Reshaping a minibinder against ribonuclease VapC

The starting design is a 93-residue minibinder that rests three of its helices against VapC, a ribonuclease from Actinomycetota. Every structure and outcome here is computed, so a change in binding is a prediction and has not been measured.

The target sequence: MAQAPQGRREMSDAVPVFVIDSSVAYKWFSSREESRVSEALELLAGHAAGELLLAAPAHMPAEVVNGLRYSRIDAAAVHTAIEGLSEAEIVTVPLDTELLSSALDLALAYDLTMHDALFPALAVRLGCELVTADRAQARVSQCPVRLLA

The starting binder: KSSFSFLFERVIEVYAKKNGLDIEDAEDVFIKRIKIFLLANELVEENDDDDDEEEEIEELIDKEFPGFSDDEKRRMSIRLSSIIELIKFIRRR

Backbone model:
């Protein structure tokens, strides 16, 4: 009667994928003394080195730039940060109908804005962990969440 | 100064600390691994239909990383193939 477990397939050597949100990417441009900046930079380093892959919904860069706009640094420094974001080559994903629908369901379930819900929605779609510094996003249970707060 | 140089300087320092390397050694390792990621993006953008993608990857690794051991090249090839597949999956509708 007992069913033997199916034999385990060989563990994949695949590069791990993480979805990051704007709060994590924002830390890349923050003071080195700010909380968890080195952990955020370790993710970027792994991505740049091909050890892992970072993905985000396509609205993420605009949210980072908006945060920098309100951080009191001058416009030239913000333009420099925009160039850095482009050079990081984060894998951005279009906000298609399927992603918007999934984000809406999460936004309603967890009382998130649509902009916040898009991050866990992408993580669920890709079957991977979300990394965020936003405690509201960390409440989502449909994907693993790493909180950098 | 450019944001490119500033951001990479921060990244290299963090990588060096995490791996117990001095800065020069971290730069060497980091540059080698960045090449792998850049090659992956080039290969995805080409949208090559050729069934020889695995051989192209092996030839490219041999060309871009001379002097690496066979084991290092094998790991690089697996990593590059994995990244290409993931980017195609992530961006495909």
């Amino acid at each position: 009667m007992a069913q033997a477990p199916q034999g385990r397939r060989e563990m994949s050597d695949a590069v791990p994928v993480f979805v990051i949100d704007s709060s994590v990417a924002y830390k890349w441009f923050s003071s080195r003394e700010e909380s968890r900046v080195s952990e955020a930079l370790e993710l970027l380093a792994g991505h740049a080195a091909g050890e892992l892959l970072l993905a985000a919904p396509a609205h993420m860069p605009a949210e980072v730039v908006n945060g920098l706009r309100y951080s009191r640094i001058d416009a030239a420094a913000v333009h420099t940060a925009i160039e850095g974001l482009s050079e990081a080559e984060i894998v951005t994903v279009p906000l298609d109908t399927e992603l918007l629908s999934s984000a809406l369901d999460l936004a309603l379930a967890y009382d998130l804005t649509m902009h916040d819900a898009l991050f866990p929605a992408l993580a669920v779609r890709l079957g991977c962990e979300l990394v965020t510094a936003d405690r509201a996003q960390a409440r989502v249970s449909q994907c693993p969440v790493r909180l950098l707060a | 100064k450019s944001s490119f140089s500033f951001l990479f300087e921060r990244v290299i320092e963090v990588y060096a600390k995490k791996n117990g390397l001095d800065i020069e050694d971290a730069e060497d390792v980091f540059i080698k691994r960045i090449k792998i990621f850049l090659l992956a993006n080039e290969l995805v953008e080409e949208n090559d239909d050729d069934d020889d993608e695995e051989e192209e990857i092996e030839e490219l690794i041999d060309k871009e990383f001379p002097g690496f051991s066979d084991d290092e090249k094998r790991r690089m090839s697996i990593r590059l193939s994995s990244i290409i597949e993931l980017i195609k999956f992530i961006r495909r509708r």

The binder's helix 1 lays L7, V11 and V14 along a largely nonpolar stretch of the target that includes W28, L41, L44 and A45, while the binder's R10 and E13 make polar contacts nearby. Helix 2 crosses the target's A48 and A49, and helix 4 covers its strand residues V17, L53 and V91. Each new design is made from the best one so far, the working design, and compared with it.

The first replacement is R91->W, near the end of helix 4, and the result is expected to be a weaker binder. The arginine lies against the target's V91. A tryptophan might seem a natural partner for valine, but this complex cannot be modelled with confidence, so any explanation is tentative. The rigid double ring may be hard to accommodate here.

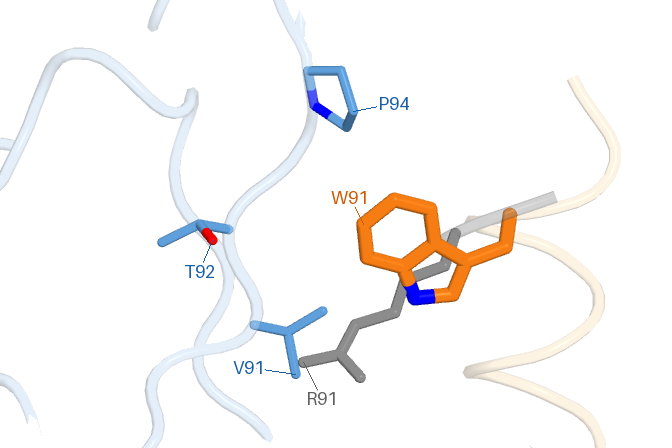
R91->W near the target's V91, T92 and P94, with the old side chain in gray, the new one in orange and target residues in blue. Here and below, any dashes link polar atoms that lie close in one sampled model; the text counts only contacts that most of the models share.

With R91->Q at the same position, the design is expected to be a stronger binder. Glutamine gives up the contact with the target's V91 and finds no lasting partner, so the contacts do not explain the gain. A modest, neutral side chain may simply sit here more easily than arginine or tryptophan. Q91 enters the working design.

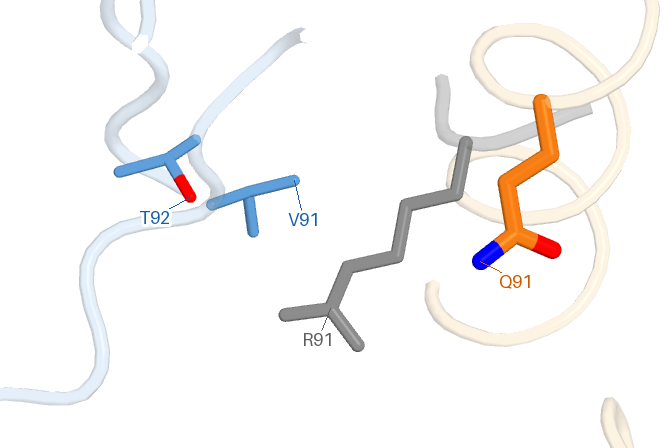
R91->Q beside the target's V91 and T92.

In helix 1, R10->N is expected to give a much weaker binder. The arginine hydrogen-bonds to the target's backbone at W28 and S30 and leans on its L41, despite the like charge of the target's R32 nearby. The asparagine version has no reliable modelled position, but its side chain is probably too short to reach those backbone groups. R10 stays.

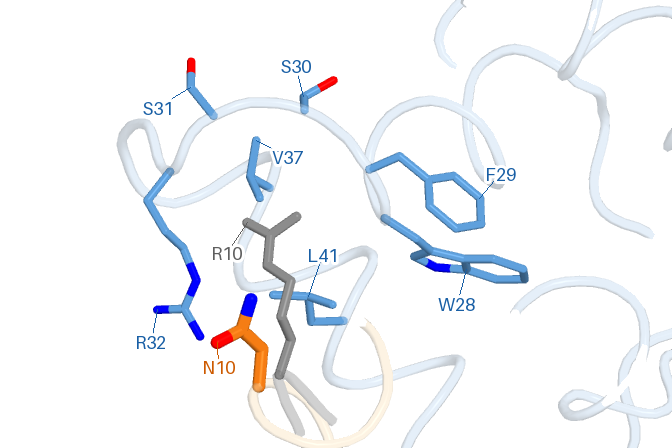
R10->N with the target's W28 to R32 stretch and L41.

R93->N changes the binder's last residue, and a weaker binder is expected. The arginine only grazes the target's D96, and the asparagine brushes D96, E98 and R125 just as lightly. Elsewhere, the binder's F30 picks up the target's A49. These small shifts offer no clear reason for the loss, and the replacement is set aside.

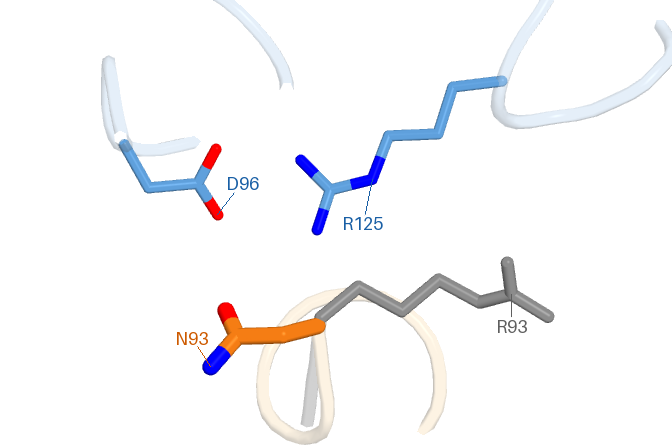
R93->N near the target's D96 and R125.

The design carrying L86->F is expected to be a much weaker binder. This helix 4 leucine sits against the target's strand residues V17 and L53. Phenylalanine is also hydrophobic, but it is larger, flat and rigid, and may not fit the same space. That remains an inference, since the new complex is too uncertain to read contacts from.

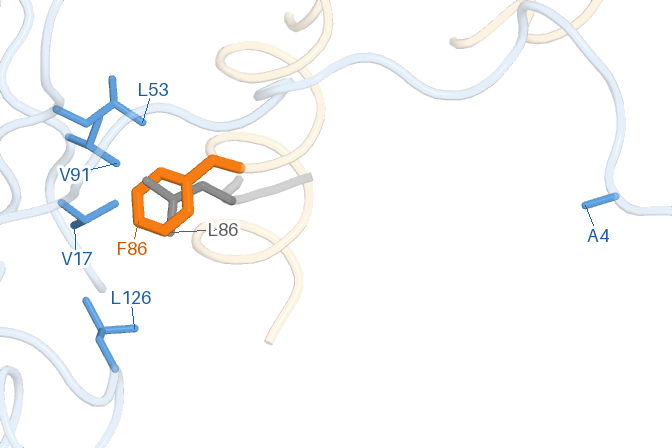
L86->F among the target's V17, L53, V91 and L126.

L7->M and Y15->G come together in helix 1, and the pair is expected to make a weaker binder. Methionine keeps the leucine's contacts with the target's F29, L44 and G84 but loses W28. Glycine gives up the tyrosine's packing on the target's A45 and A49 and its hydrogen bond to E51, and it also tends to loosen helices. The binder's F30 gains the target's A49, but either replacement could account for the net loss. Neither is kept.

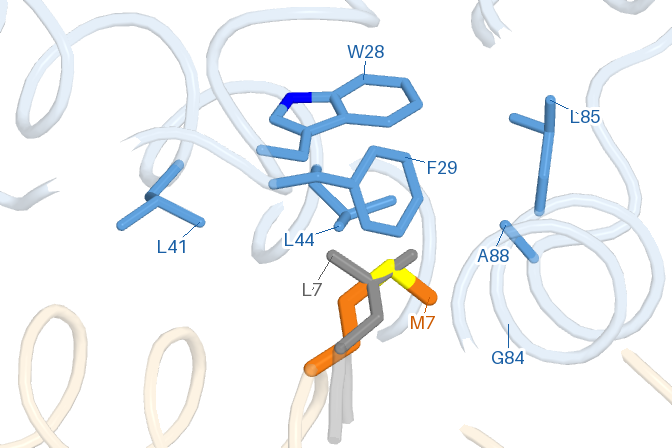
L7->M with the target's W28, F29, L44 and G84.

After L38->F in helix 2, the design is expected to be about as strong a binder as before. Leucine hardly reaches the target's E89, whereas phenylalanine rests against it. A nonpolar ring probably gains little from a charged glutamate, so the closer contact need not be a useful one. The working design keeps L38.

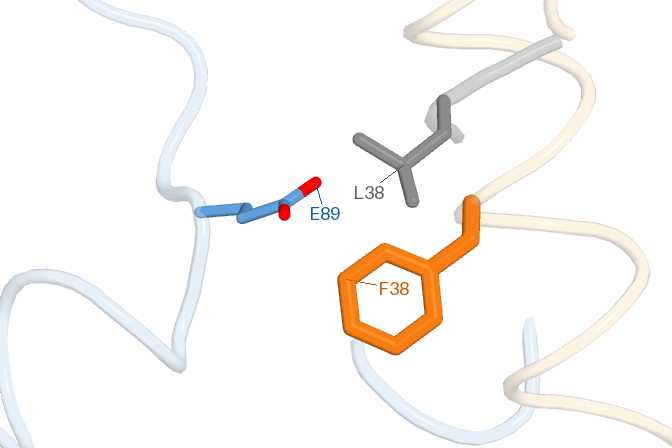
L38->F next to the target's E89.

Next is R79->F in helix 4, which is expected to yield a stronger binder. The arginine touches the target's G50 and hydrogen-bonds to its backbone. Phenylalanine loses that bond but spreads across the target's V15, G50 and L53, a nonpolar patch that plausibly suits a ring better than a charge. Other binder residues engage too: I78 meets the target's A14, S82 bonds to the backbone of its V15, and F30 contacts its A49. F79 is carried forward.

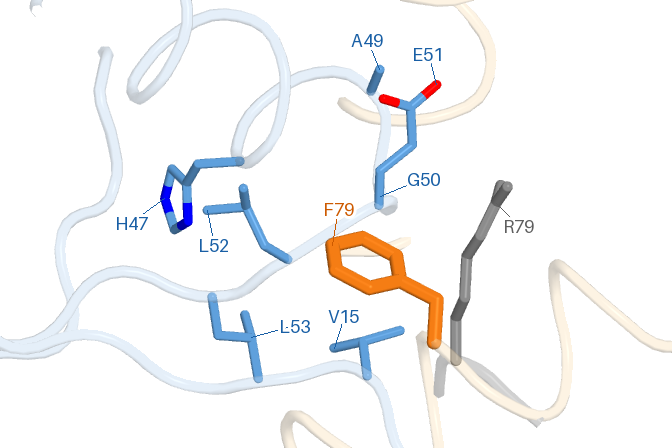
R79->F with the target's V15, G50 and L53.

Combining V14->H with F79->Y is expected to produce a weaker binder. Histidine keeps the valine's contact with the target's L41 but trades E42 for S38. Tyrosine holds the same patch as phenylalanine and adds a hydrogen bond to the backbone of the target's H47, while the binder's F37 loses the target's H47 and L53. The new bond may come at the price of neighboring packing, though the histidine could equally be responsible. Both are dropped.

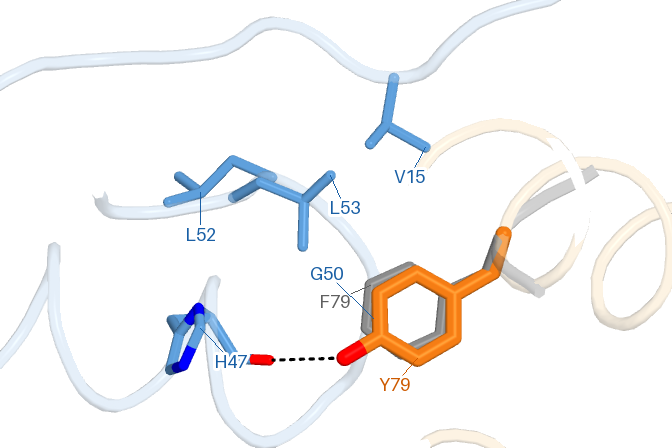
F79->Y with the target's V15, H47, G50 and L53.

I34->Q in helix 2 is paired with R93->N, and this design is expected to be a stronger binder. By now position 34 has no persistent contact with the target as either residue, and N93 loses the arginine's faint touch on the target's D96. The contacts leave the gain unexplained. R93->N alone was unfavorable earlier, which makes Q34 a tempting explanation, but that was before F79 arrived and I34->Q has not been tried alone. Both join the working design.

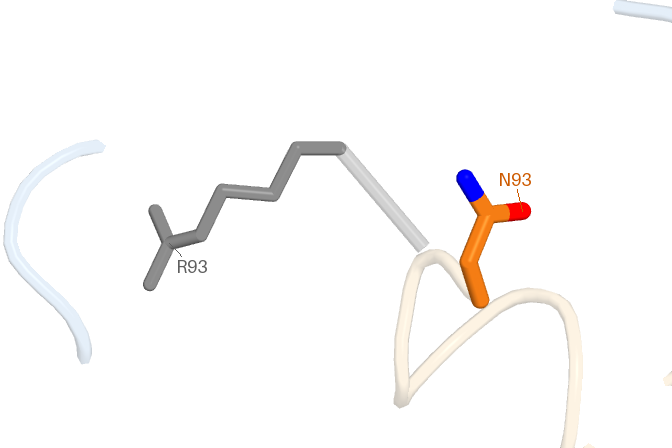
R93->N, with the old binder laid onto the new pose and no target residue close enough to draw.

With V14->I and R33->P, the design is expected to be neither a stronger nor a weaker binder. Isoleucine keeps the target's L41 and E42 and adds S38. Proline, in helix 2, still covers the target's A48, A49 and G50 but lacks the arginine's hydrogen bond to the A49 backbone. The binder's L86 also slips off the target's L53. The two replacements may each be neutral or may cancel, and neither is adopted.

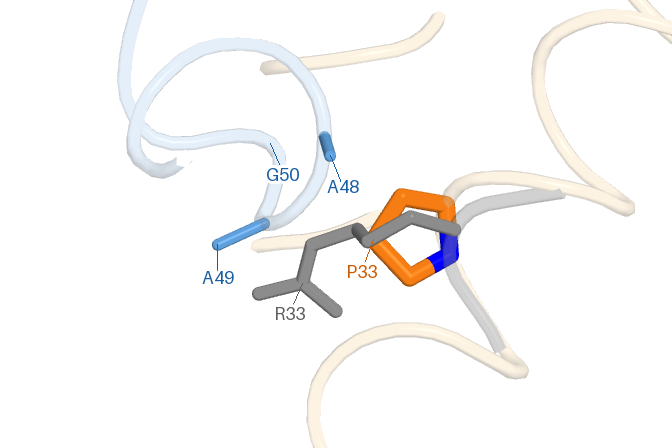
R33->P over the target's A48, A49 and G50.

A weaker binder is expected from L86->M. The leucine now touches the target's V17, L53, V91 and L126, and methionine keeps all but V91. The binder's F37 also loses the target's L53, its R33 exchanges A49 for a salt bridge with E89, and its F89 gains R125. Taken with the phenylalanine result, this suggests that the site wants leucine's compact, branched shape as well as its hydrophobicity. L86 stays.

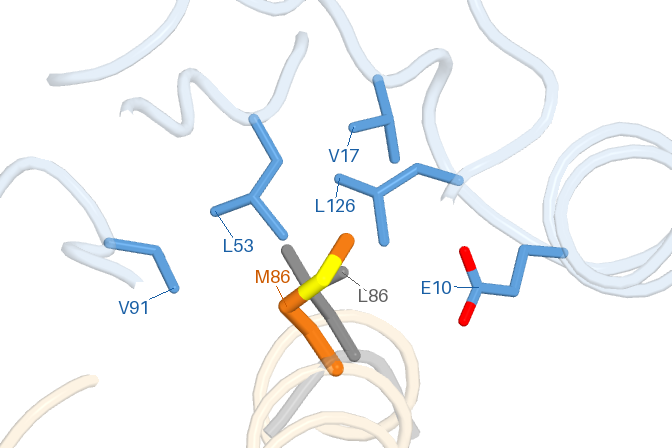
L86->M among the target's V17, L53, V91 and L126.

S5->Y and I78->A together are expected to make a weaker binder. The serine, in the loop before helix 1, hydrogen-bonds to the target's E87, while tyrosine finds no stable partner. In helix 4, isoleucine covers the target's D13 and A14, but the smaller alanine reaches only D13. The binder's L86 loses the target's L53 as well. Each replacement removes a contact, so the cost cannot be assigned to one, and both are discarded.

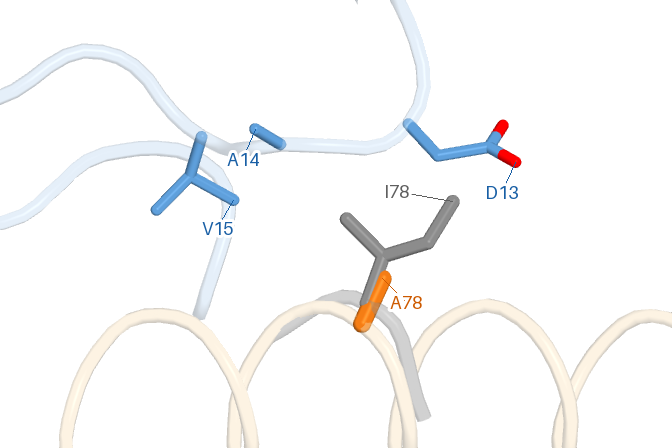
I78->A beside the target's D13, A14 and V15.

The design with V14->M and Y15->F is expected to be a weaker binder. Methionine touches the target's L41 and E42, as valine does. Phenylalanine keeps the target's A49 but loses A45 and, having no hydroxyl, the hydrogen bond to E51. The binder's R10 leaves the target's L41, and new contacts from the binder's S5, R33 and F89 apparently do not compensate. Both designs that remove Y15 fare worse, which hints at its value, though each carries another replacement. V14 and Y15 remain.

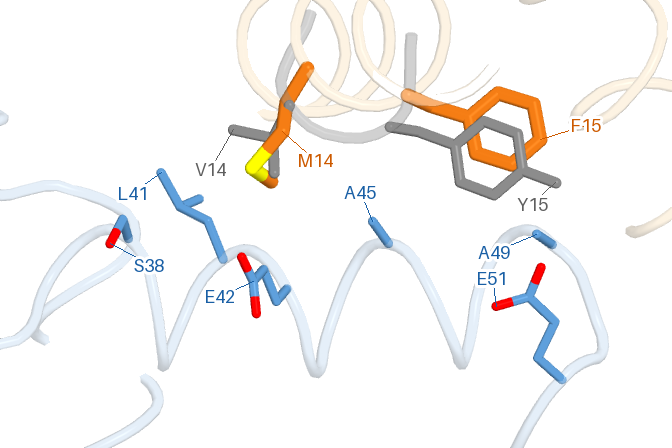
V14->M and Y15->F along the target's L41, E42, A45, A49 and E51.

R10->F is expected to give a much weaker binder. The ring cannot make the arginine's hydrogen bonds to the target's backbone at W28 and S30, and it settles on nothing else. The binder's Y15 also loses the target's A45. With asparagine faring similarly, the position seems to need both length and hydrogen-bond donors at the tip. R10 is retained.

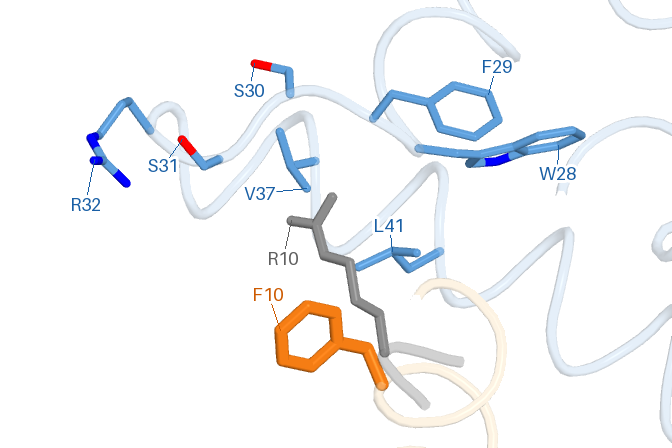
R10->F with the target's W28, S30, R32 and L41.

With R33->T, a stronger binder is expected. The arginine lies over the target's A48, A49 and G50 and bonds to the A49 backbone. Threonine stays on both alanines and bonds to the A48 backbone instead, while the binder's F89 gains the target's R125. A short side chain may make such a bond with less loss of freedom than a long, flexible one. Proline, tried earlier in a pair, was compact too but could not donate a bond. T33 is kept.

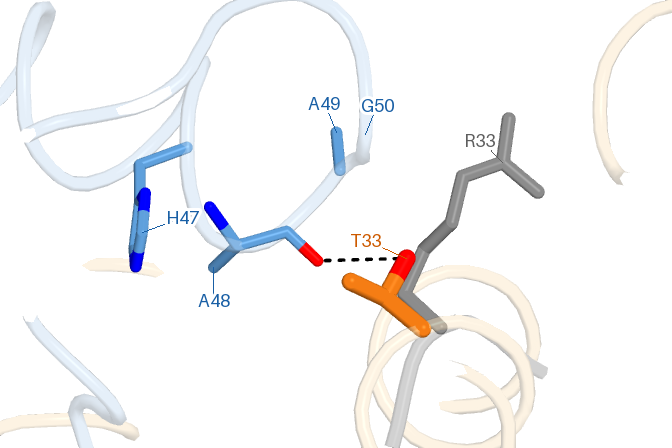
R33->T against the target's H47, A48, A49 and G50.

D71->K reverses a charge in helix 4, and the design is expected to be an equally strong binder. Neither side chain makes a sustained contact with the target, which fits the lack of effect. D71 is left in place.

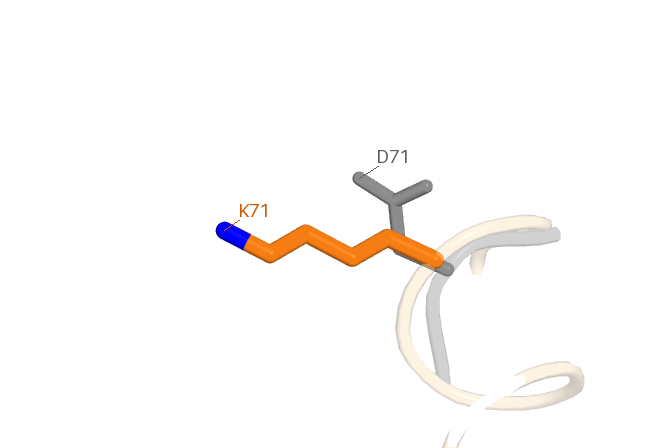
D71->K, with no target residue close enough to draw.

The best design overall carries R33->T, I34->Q, R79->F, R91->Q and R93->N. It is expected to be a much stronger binder than the start, and its interface is predicted with confidence.

Its sequence: KSSFSFLFERVIEVYAKKNGLDIEDAEDVFIKTQKIFLLANELVEENDDDDDEEEEIEELIDKEFPGFSDDEKRRMSIFLSSIIELIKFIQRN

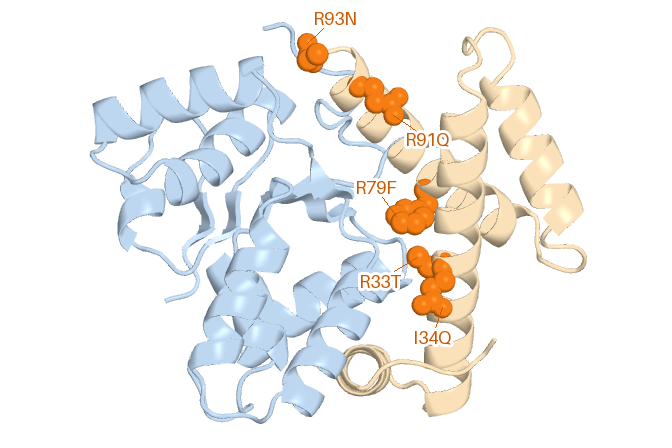
The final complex, with the target in pale blue, the binder in pale orange and the side chains that differ from the start as orange spheres.

The predictions favor a binder that covers this target's nonpolar patches closely and hydrogen-bonds to the backbone beside them. In helix 1, that means arginine at 10 reaching the target's W28 and S30, flanked by hydrophobic L7, V11 and V14. Tyrosine at 15, bonded to the target's E51, also looks worth keeping, as do S5 and I78, though the evidence for these comes from paired replacements. In helix 2, the predictions favor a small hydrogen-bond donor, threonine, at 33 against the target's A48. In helix 4, they favor phenylalanine at 79 over the target's V15 and L53, leucine at 86 against its V17, V91 and L126, and neutral glutamine at 91.

They argue against a short or aromatic side chain at 10, phenylalanine or methionine at 86, and tryptophan at 91. More bulk at 38 or a reversed charge at 71 brings no predicted benefit.